The target was a DUF3892 domain-containing protein from Clostridiaceae, with this sequence: MSENSTRTIVGVIKDSNDEIEAYKLDSGEILEKEQAISLAKEGEISGVQVSTSRKGEKYLRSYPDGTKKNNLDNLPEIE

The starting binder was an antibody Fv: VH: EVQLVESGGGLVQPGGSLRLSCAASGFTFSKYTIHWVRQAPGKGLEWVAAINVKRGTTYYADSVKGRFTISADTSKNTAYLQMNSLRAEDTAVYYCSRRFRIRSLDVWGQGTLVTVSS VL: DIQMTQSPSSLSASVGDRVTITCRASQDIYNLLAWYQQKPGKAPKLLIYSASTLHSGVPSRFSGSRSGTDFTLTISSLQPEDFATYYCQQGLTNLLTFGQGTKVEIK

Backbone model:
């Protein structure tokens, strides 16, 4: 069975303020935001980059597509 | 400092109604999801309902859907559980709780007892 | 519906013992599981969330682990204050489900 060399984000869990608090990988792993940022910094997650908010907080962002919105917000929420 | 306090429990006849309150203090109420969880005497915990206060979105266990209504009043930092068409099996201590990370519940009130008996 | 089955329903142990409580989910819930402690007449207290993450202020003798749909709460060295009933809770959806509880009694 071949194994992917990188992981892809396929879902999210949002907090009560509609902000992402965790990511689901295509492997089925659920990573809290800080864990996902760490893996992304190491190049372990394809299609994302680590960005810094105006308040200095790090977060994951899909590659730029000409909008200011984070396309990860459009992923299905785990239910 | 972070606190939830339930009130409104009591004795009620089958078919009756009761409204529970969950007063919040020490945190920004409008940024949280509030849950109701009940525990029948000598039994385990049973989730009942939830409200995302910011969005107004509500969720109900099948056992109470259509009979109970959860709501919130941000001006009073209070969530409510309106219980109609009460049955004996609704007898329980009712706790309110606050959503923490990844759908866990970190802050719980002391509970309020609801007794449904003829 | 996601069912959470705890075992054992009760156990007795001595101070200093290693205690293990298990919880099985009826379907894959990933690591979206929390553990609670409840003492008689008191509200539940969050111990662990995300299967293995200790909540603030919880003693390090408590730990959680996951193997597939089987989850374990371990108390490495049981203390007198650990006499309580323990509950697991799935958070896969906004419709939460608790296990039926495990009562831990001190010999």
């Amino acid at each position: 069975m071949s194994e992917n060399s990188t992981r892809t984000i396929v879902g999210v869990i949002k907090d009560s303020n509609d902000e992402i608090e965790a990511y689901k990988l295509d492997s089925g792993e659920i990573l809290e935001k800080e864990q996902a940022i760490s893996l992304a910094k190491e190049g372990e997650i394809s299609g994302v980059q680590v960005s810094t908010s105006r308040k200095g907080e790090k977060y994951l962002r899909s590659y730029p597509d000409g909008t200011k919105k984070n396309n990860l917000d459009n992923l299905p929420e785990i239910e | 400092e972070v606190q939830l306090v339930e009130s409104g429990g009591g004795l009620v006849q089958p078919g009756g109604s009761l409204r529970l309150s969950c007063a919040a203090s020490g945190f920004t109420f409008s940024k949280y999801t509030i849950h109701w969880v009940r525990q029948a005497p000598g039994k385990g915990l049973e989730w009942v309902a939830a409200i995302n206060v910011k969005r107004g979105t509500t969720y109900y266990a099948d056992s109470v859907k259509g009979r109970f209504t959860i709501s919130a009043d941000t001006s009073k930092n209070t969530a409510y559980l309106q219980m109609n068409s009460l049955r004996a099996e609704d007898t329980a201590v009712y706790y309110c709780s606050r959503r923490f990370r990844i759908r866990s519940l970190d802050v719980w009130g002391q509970g309020t007892l609801v007794t449904v008996s003829s | 519906d996601i069912q959470m089955t705890q075992s054992p329903s009760s156990l007795s142990a001595s101070v200093g013992d290693r205690v293990t409580i298990t919880c099985r989910a009826s379907q894959d819930i990933y690591n979206l599981l929390a553990w609670y402690q409840q003492k008689p007449g008191k509200a539940p207290k969050l111990l662990i969330y995300s299967a293995s993450t200790l909540h603030s202020g919880v003693p390090s003798r408590f730990s959680g682990s996951r193997s597939g749909t089987d989850f374990t709460l371990t108390i490495s060295s049981l203390q007198p204050e650990d006499f309580a009933t323990y509950y697991c809770q799935q958070g896969l959806t906004n419709l939460l489900t608790f296990g039926q509880g495990t009562k831990v009694e001190i010999k």

HC and LC mark the antibody's heavy and light chains, which are numbered sequentially rather than by an antibody scheme. Residues with neither label belong to the target.

The site was largely acidic. It included a loop from Asp15 to Asp18, strands bearing Ile13, Glu21, Ile30 and Glu32, and the tail from Glu77 to Glu79. All structures and binding changes here came from computer modelling, and none was measured.

## Step 1: LC Tyr30 to glutamine

Glutamine went in place of LC Tyr30, a CDR-L1 residue that hydrogen-bonded to Lys24 and lay against Lys24, Gly28 and Ile30. Predicted binding was about the same, so the starting design remained the running best.

Glutamine touched Glu29 and Ile30 and hydrogen-bonded to the Ile30 backbone. The antibody also shifted, trading contacts around Ser16 and Asn17. These gains and losses may have cancelled.

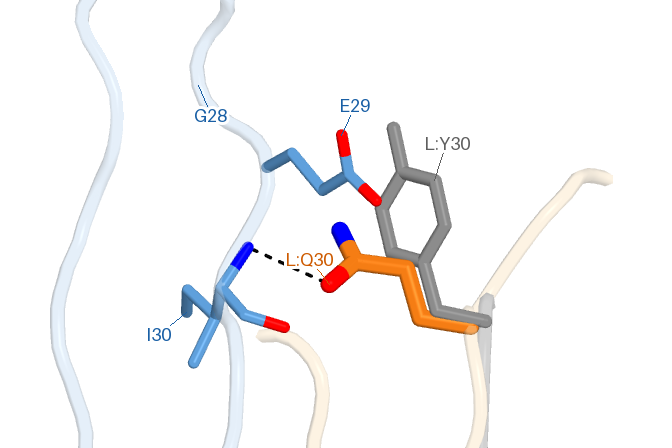
Glutamine in place of LC Tyr30 near Gly28, Glu29 and Ile30, with the old binder laid onto the new pose (old side chain gray, new one orange, target residues blue). The close-ups each come from a single predicted structure, whose polar contacts are dashed; the text follows the consensus of the predictions, so the two can differ.

## Step 2: HC Arg103 to tryptophan

In CDR-H3, HC Arg103 hydrogen-bonded to the backbone of Ile78. Tryptophan in its place was predicted to destabilize the complex greatly and was dropped.

The variant could not be placed reliably on the target. A flexible, positive side chain probably suited the acidic tail better than a bulky, neutral ring.

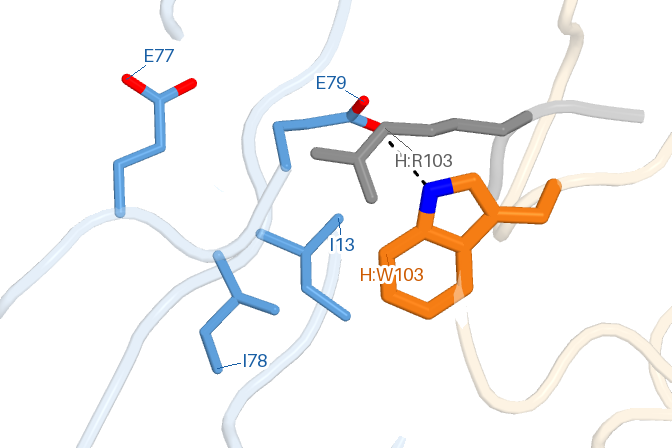
Tryptophan in place of HC Arg103, with Ile13, Glu77, Ile78 and Glu79.

## Step 3: HC Ile102 to leucine

Next came leucine in place of HC Ile102, which rested against Glu21 and Glu32 and hydrogen-bonded to Glu21 through its backbone. The result was a predicted gain, and this design became the running best.

Leucine kept those contacts and also reached Ile13. It branches farther from the backbone than isoleucine, which may have fitted this surface better.

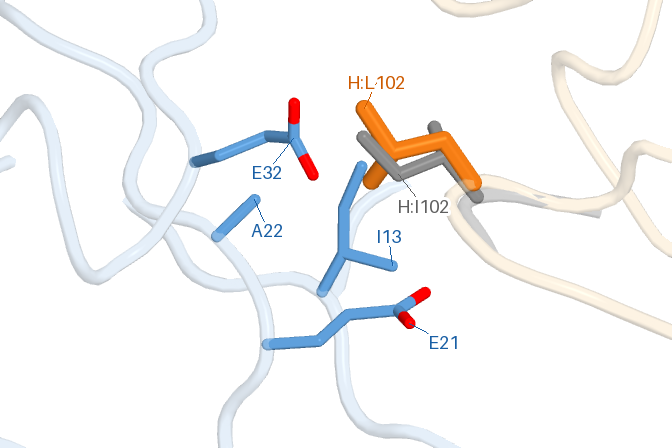
Leucine in place of HC Ile102, with Ile13, Glu21, Ala22 and Glu32.

## Step 4: HC Thr33 to tryptophan

HC Thr33, in CDR-H1, hydrogen-bonded to Ser16 through both backbone and side chain. With tryptophan in its place, the antibody was expected to be a much weaker binder, and threonine stayed.

No dependable model of the complex emerged. The substitution removed a hydroxyl and probably left too little room for the Ser16 loop.

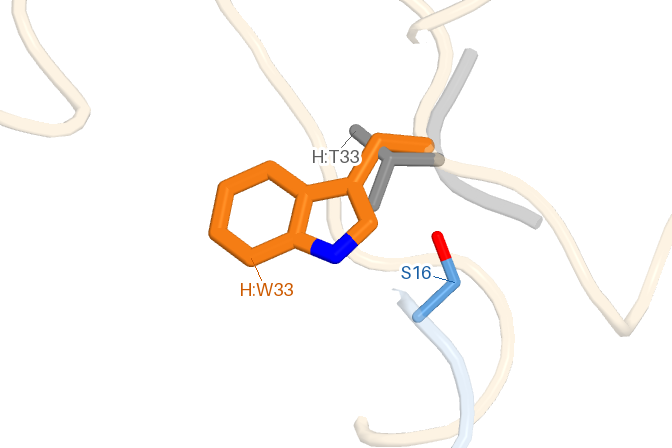
Tryptophan in place of HC Thr33, with Ser16.

## Step 5: LC Tyr30 to proline

Proline was tried in place of LC Tyr30, which now touched Lys24, Ile30 and Ile78 and still hydrogen-bonded to Lys24. It was predicted to stabilize the complex and joined HC Leu102 in the running best.

Proline touched only Ile30. Elsewhere, HC Lys54 gained a salt bridge to Asp18 and HC Arg55 gained bridges to Glu77 and Glu79, while HC Arg101 lost its bridges and HC Asn52 its bond to Ser16. As with glutamine, the aromatic ring seemed dispensable. Proline may also have stiffened CDR-L1 in a favorable shape.

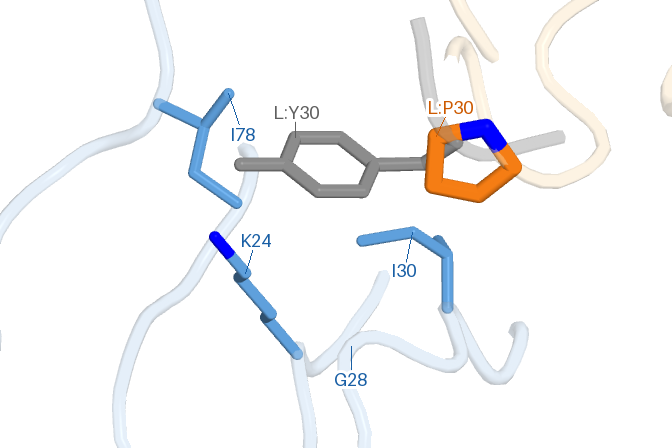
Proline in place of LC Tyr30, with Lys24, Gly28, Ile30 and Ile78.

## Step 6: HC Leu102 to isoleucine

This step put isoleucine back in place of HC Leu102, which touched Ile13, Glu21 and Glu32. The reversal was expected to hurt, so leucine was retained.

The Ile13 contact disappeared, and a restored salt bridge from HC Arg101 to Glu32 did not compensate. This again suggested that side-chain shape mattered here.

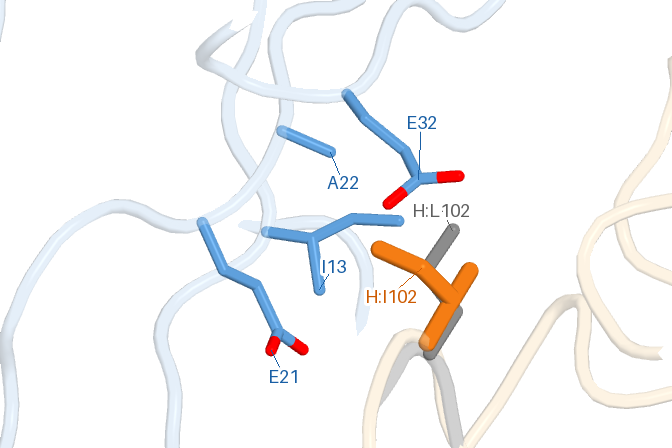
Isoleucine in place of HC Leu102, with Ile13, Glu21, Ala22 and Glu32.

## Step 7: HC Arg55 to glycine

HC Arg55, in CDR-H2, formed salt bridges with Asp18, Glu77 and Glu79. Glycine in its place gave a predicted loss and was set aside.

Glycine made no lasting contact, and neighboring HC Lys54 lost its bonds to Asn17 and Asp18, although HC Lys31 and HC Asn52 gained hydrogen bonds. Removing a positive charge from this acidic cluster was the likely cost.

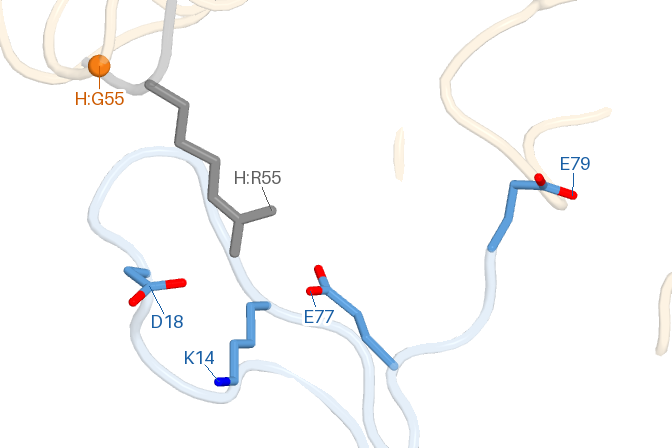
Glycine in place of HC Arg55, with Lys14, Asp18, Glu77 and Glu79.

## Step 8: LC Thr93 to proline

Proline went in place of LC Thr93, which lay against Glu79 from CDR-L3. The substitution was predicted to destabilize the complex and was not kept.

Proline only grazed Glu79, which also lost a backbone hydrogen bond with LC Asn94 and its salt bridge with HC Arg55. The rigid ring may have bent the loop away from the target's tail.

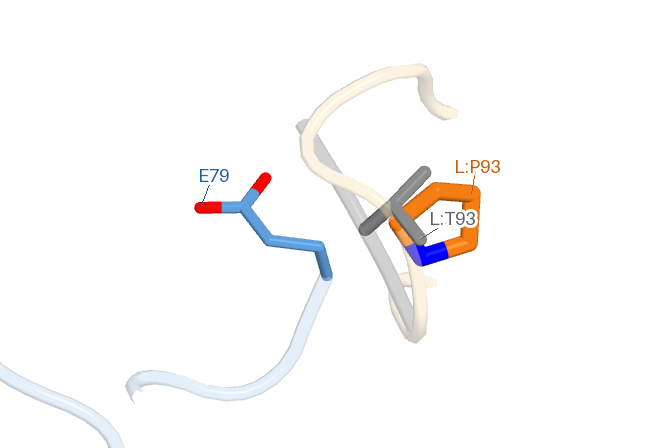
Proline in place of LC Thr93, with Glu79.

## Step 9: HC Leu102 to asparagine

Asparagine was tested in place of HC Leu102, the residue against Ile13, Glu21 and Glu32. A large predicted loss left the running best unchanged.

The modelled binding position was too uncertain to give contacts. Asparagine branches like leucine but is polar, so hydrophobic character probably mattered as well as shape.

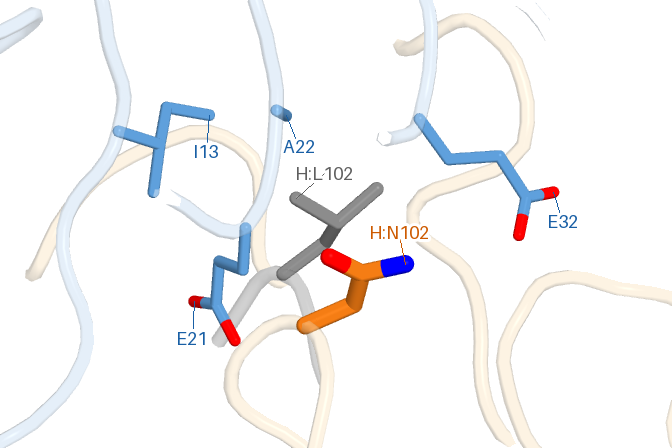
Asparagine in place of HC Leu102, with Ile13, Glu21, Ala22 and Glu32.

## Step 10: HC Arg99 to phenylalanine

From CDR-H3, HC Arg99 formed a salt bridge with Glu21 and a hydrogen bond to the Lys14 backbone. Phenylalanine in its place was expected to hurt badly and was discarded.

The model gave no trustworthy arrangement of the partners. Phenylalanine can make neither interaction, which plausibly explained the loss.

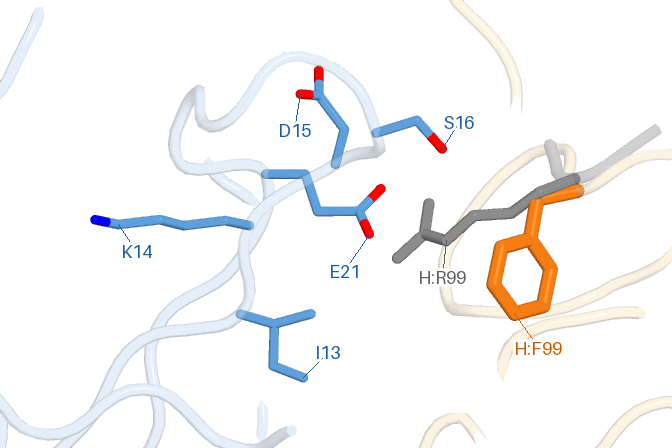
Phenylalanine in place of HC Arg99, with Ile13, Lys14, Asp15, Ser16 and Glu21.

## Step 11: LC Asn31 to isoleucine

Isoleucine went in place of LC Asn31, a CDR-L1 residue that hydrogen-bonded to the Ile30 backbone. This was expected to help, and it entered the running best alongside HC Leu102 and LC Pro30.

The new side chain nestled against Ile30, while LC Ser50 gained a hydrogen bond to Glu32 and HC Arg99 touched Asp15. Covering a hydrophobic side chain was probably worth more than the lost hydrogen bond, for which water would have competed.

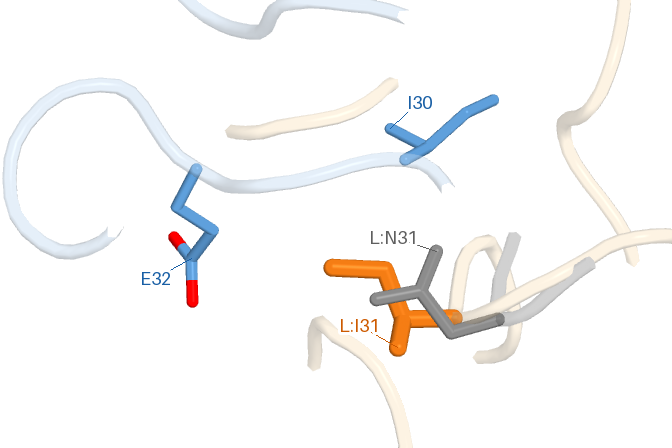
Isoleucine in place of LC Asn31, with Ile30 and Glu32.

## Step 12: HC Lys54 to asparagine

HC Lys54, in CDR-H2, touched and hydrogen-bonded to Asn17 and formed a salt bridge with Asp18. Asparagine in its place made little predicted difference, so lysine stayed.

Asparagine hydrogen-bonded to the Ser16 backbone instead. The lysine's contacts may have been exposed enough to be easily replaced.

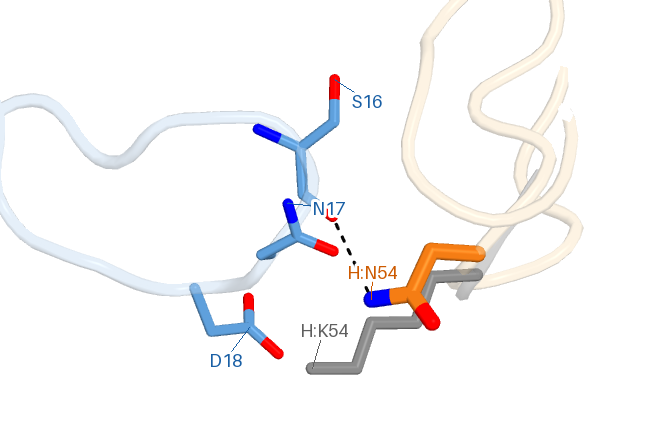
Asparagine in place of HC Lys54, with Ser16, Asn17 and Asp18.

## Step 13: HC Arg55 to lysine

Lysine was tried in place of HC Arg55, which bridged to Asp18, Glu77 and Glu79 while sitting near the positive Lys14. The variant was expected to bind about equally well, and the running best stood.

Lysine bridged only to Asp18, and nearby bonds rearranged much as they had with glycine. Since only lysine preserved predicted binding, charge seemed to matter more than the exact set of salt bridges.

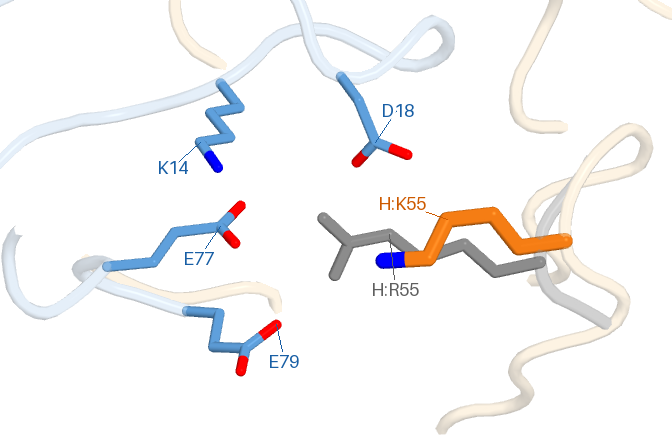
Lysine in place of HC Arg55, with Lys14, Asp18, Glu77 and Glu79.

## Step 14: HC Leu102 to aspartate

Aspartate went in place of HC Leu102, which in the running best lay against Glu21 and Glu32. It was predicted to destabilize the complex severely and was not adopted.

As with asparagine, the binding position was unresolved. Losing the hydrophobic side chain was the likely shared problem, and the glutamates may also have repelled the added negative charge.

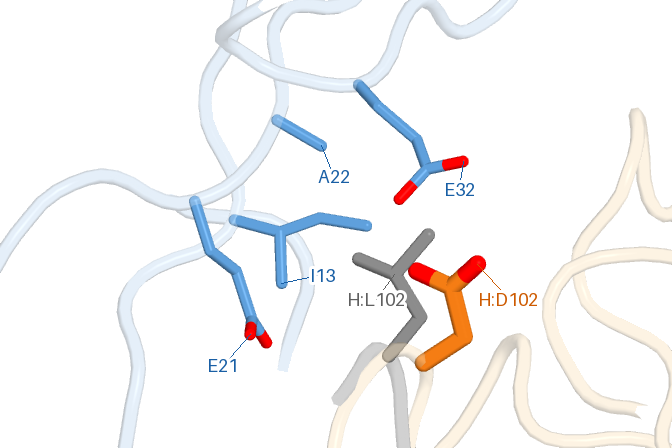
Aspartate in place of HC Leu102, with the variant laid onto the earlier design's pose near Ile13, Glu21, Ala22 and Glu32.

## Step 15: HC Arg55 to tyrosine

Tyrosine was put in place of HC Arg55, the salt-bridge partner of Asp18, Glu77 and Glu79. The variant was expected to be a far weaker binder, so arginine remained.

Tyrosine touched and hydrogen-bonded to Asp18, but the bridges vanished, as did HC Lys54's bond to the Asn17 backbone and HC Arg99's contact with Asp15. Like glycine it lacked the charge, and its bulk may have added to the cost.

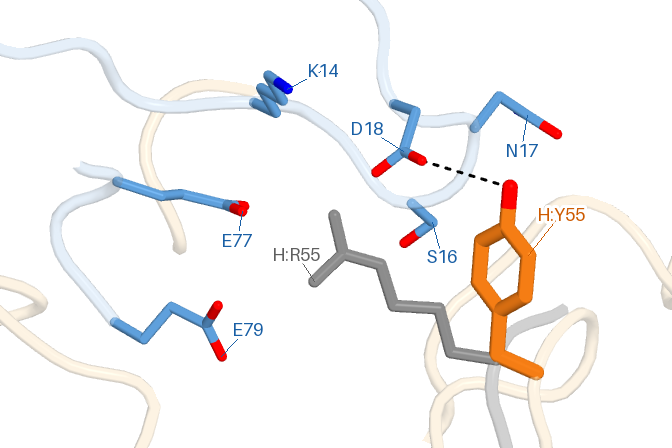
Tyrosine in place of HC Arg55, with Lys14, Ser16, Asn17, Asp18, Glu77 and Glu79.

## The resulting design and what the predictions favored

The best design overall combined HC Leu102, LC Pro30 and LC Ile31. It had a confidently modelled interface and was expected to be a much stronger binder than the start.

Its sequence was: VH: EVQLVESGGGLVQPGGSLRLSCAASGFTFSKYTIHWVRQAPGKGLEWVAAINVKRGTTYYADSVKGRFTISADTSKNTAYLQMNSLRAEDTAVYYCSRRFRLRSLDVWGQGTLVTVSS VL: DIQMTQSPSSLSASVGDRVTITCRASQDIPILLAWYQQKPGKAPKLLIYSASTLHSGVPSRFSGSRSGTDFTLTISSLQPEDFATYYCQQGLTNLLTFGQGTKVEIK

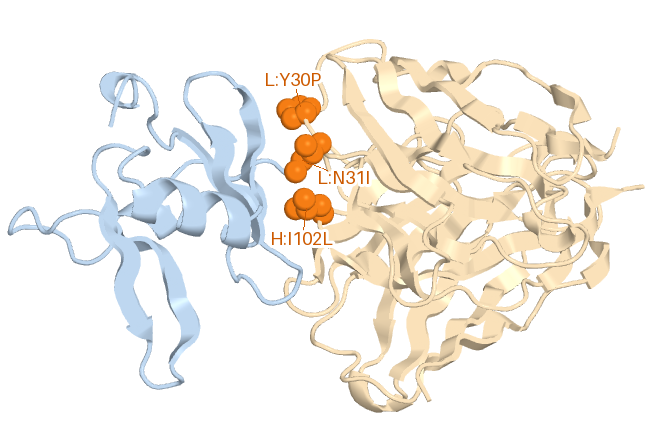
The whole final complex, with the target pale blue, the binder pale orange and the side chains that differ from the start as orange spheres.

The predictions favored positive side chains facing the acidic residues: arginine at HC 99 and HC 103, and arginine or lysine at HC 55. HC Arg101 also bridged to Glu32 and Glu34, but was never varied. HC 54 accepted asparagine as readily as lysine.

They also favored aliphatic side chains on the strands, with leucine at HC 102 beside Glu21 and Glu32, and proline at LC 30 and isoleucine at LC 31 against Ile30. Threonine was preferred to the alternatives tried at HC 33, beside Ser16, and at LC 93, beside Glu79.

The substitutions to avoid, according to the model, were the aromatic rings tried at HC 33, 55, 99 and 103, polar or acidic side chains at HC 102, glycine at HC 55 and proline at LC 93.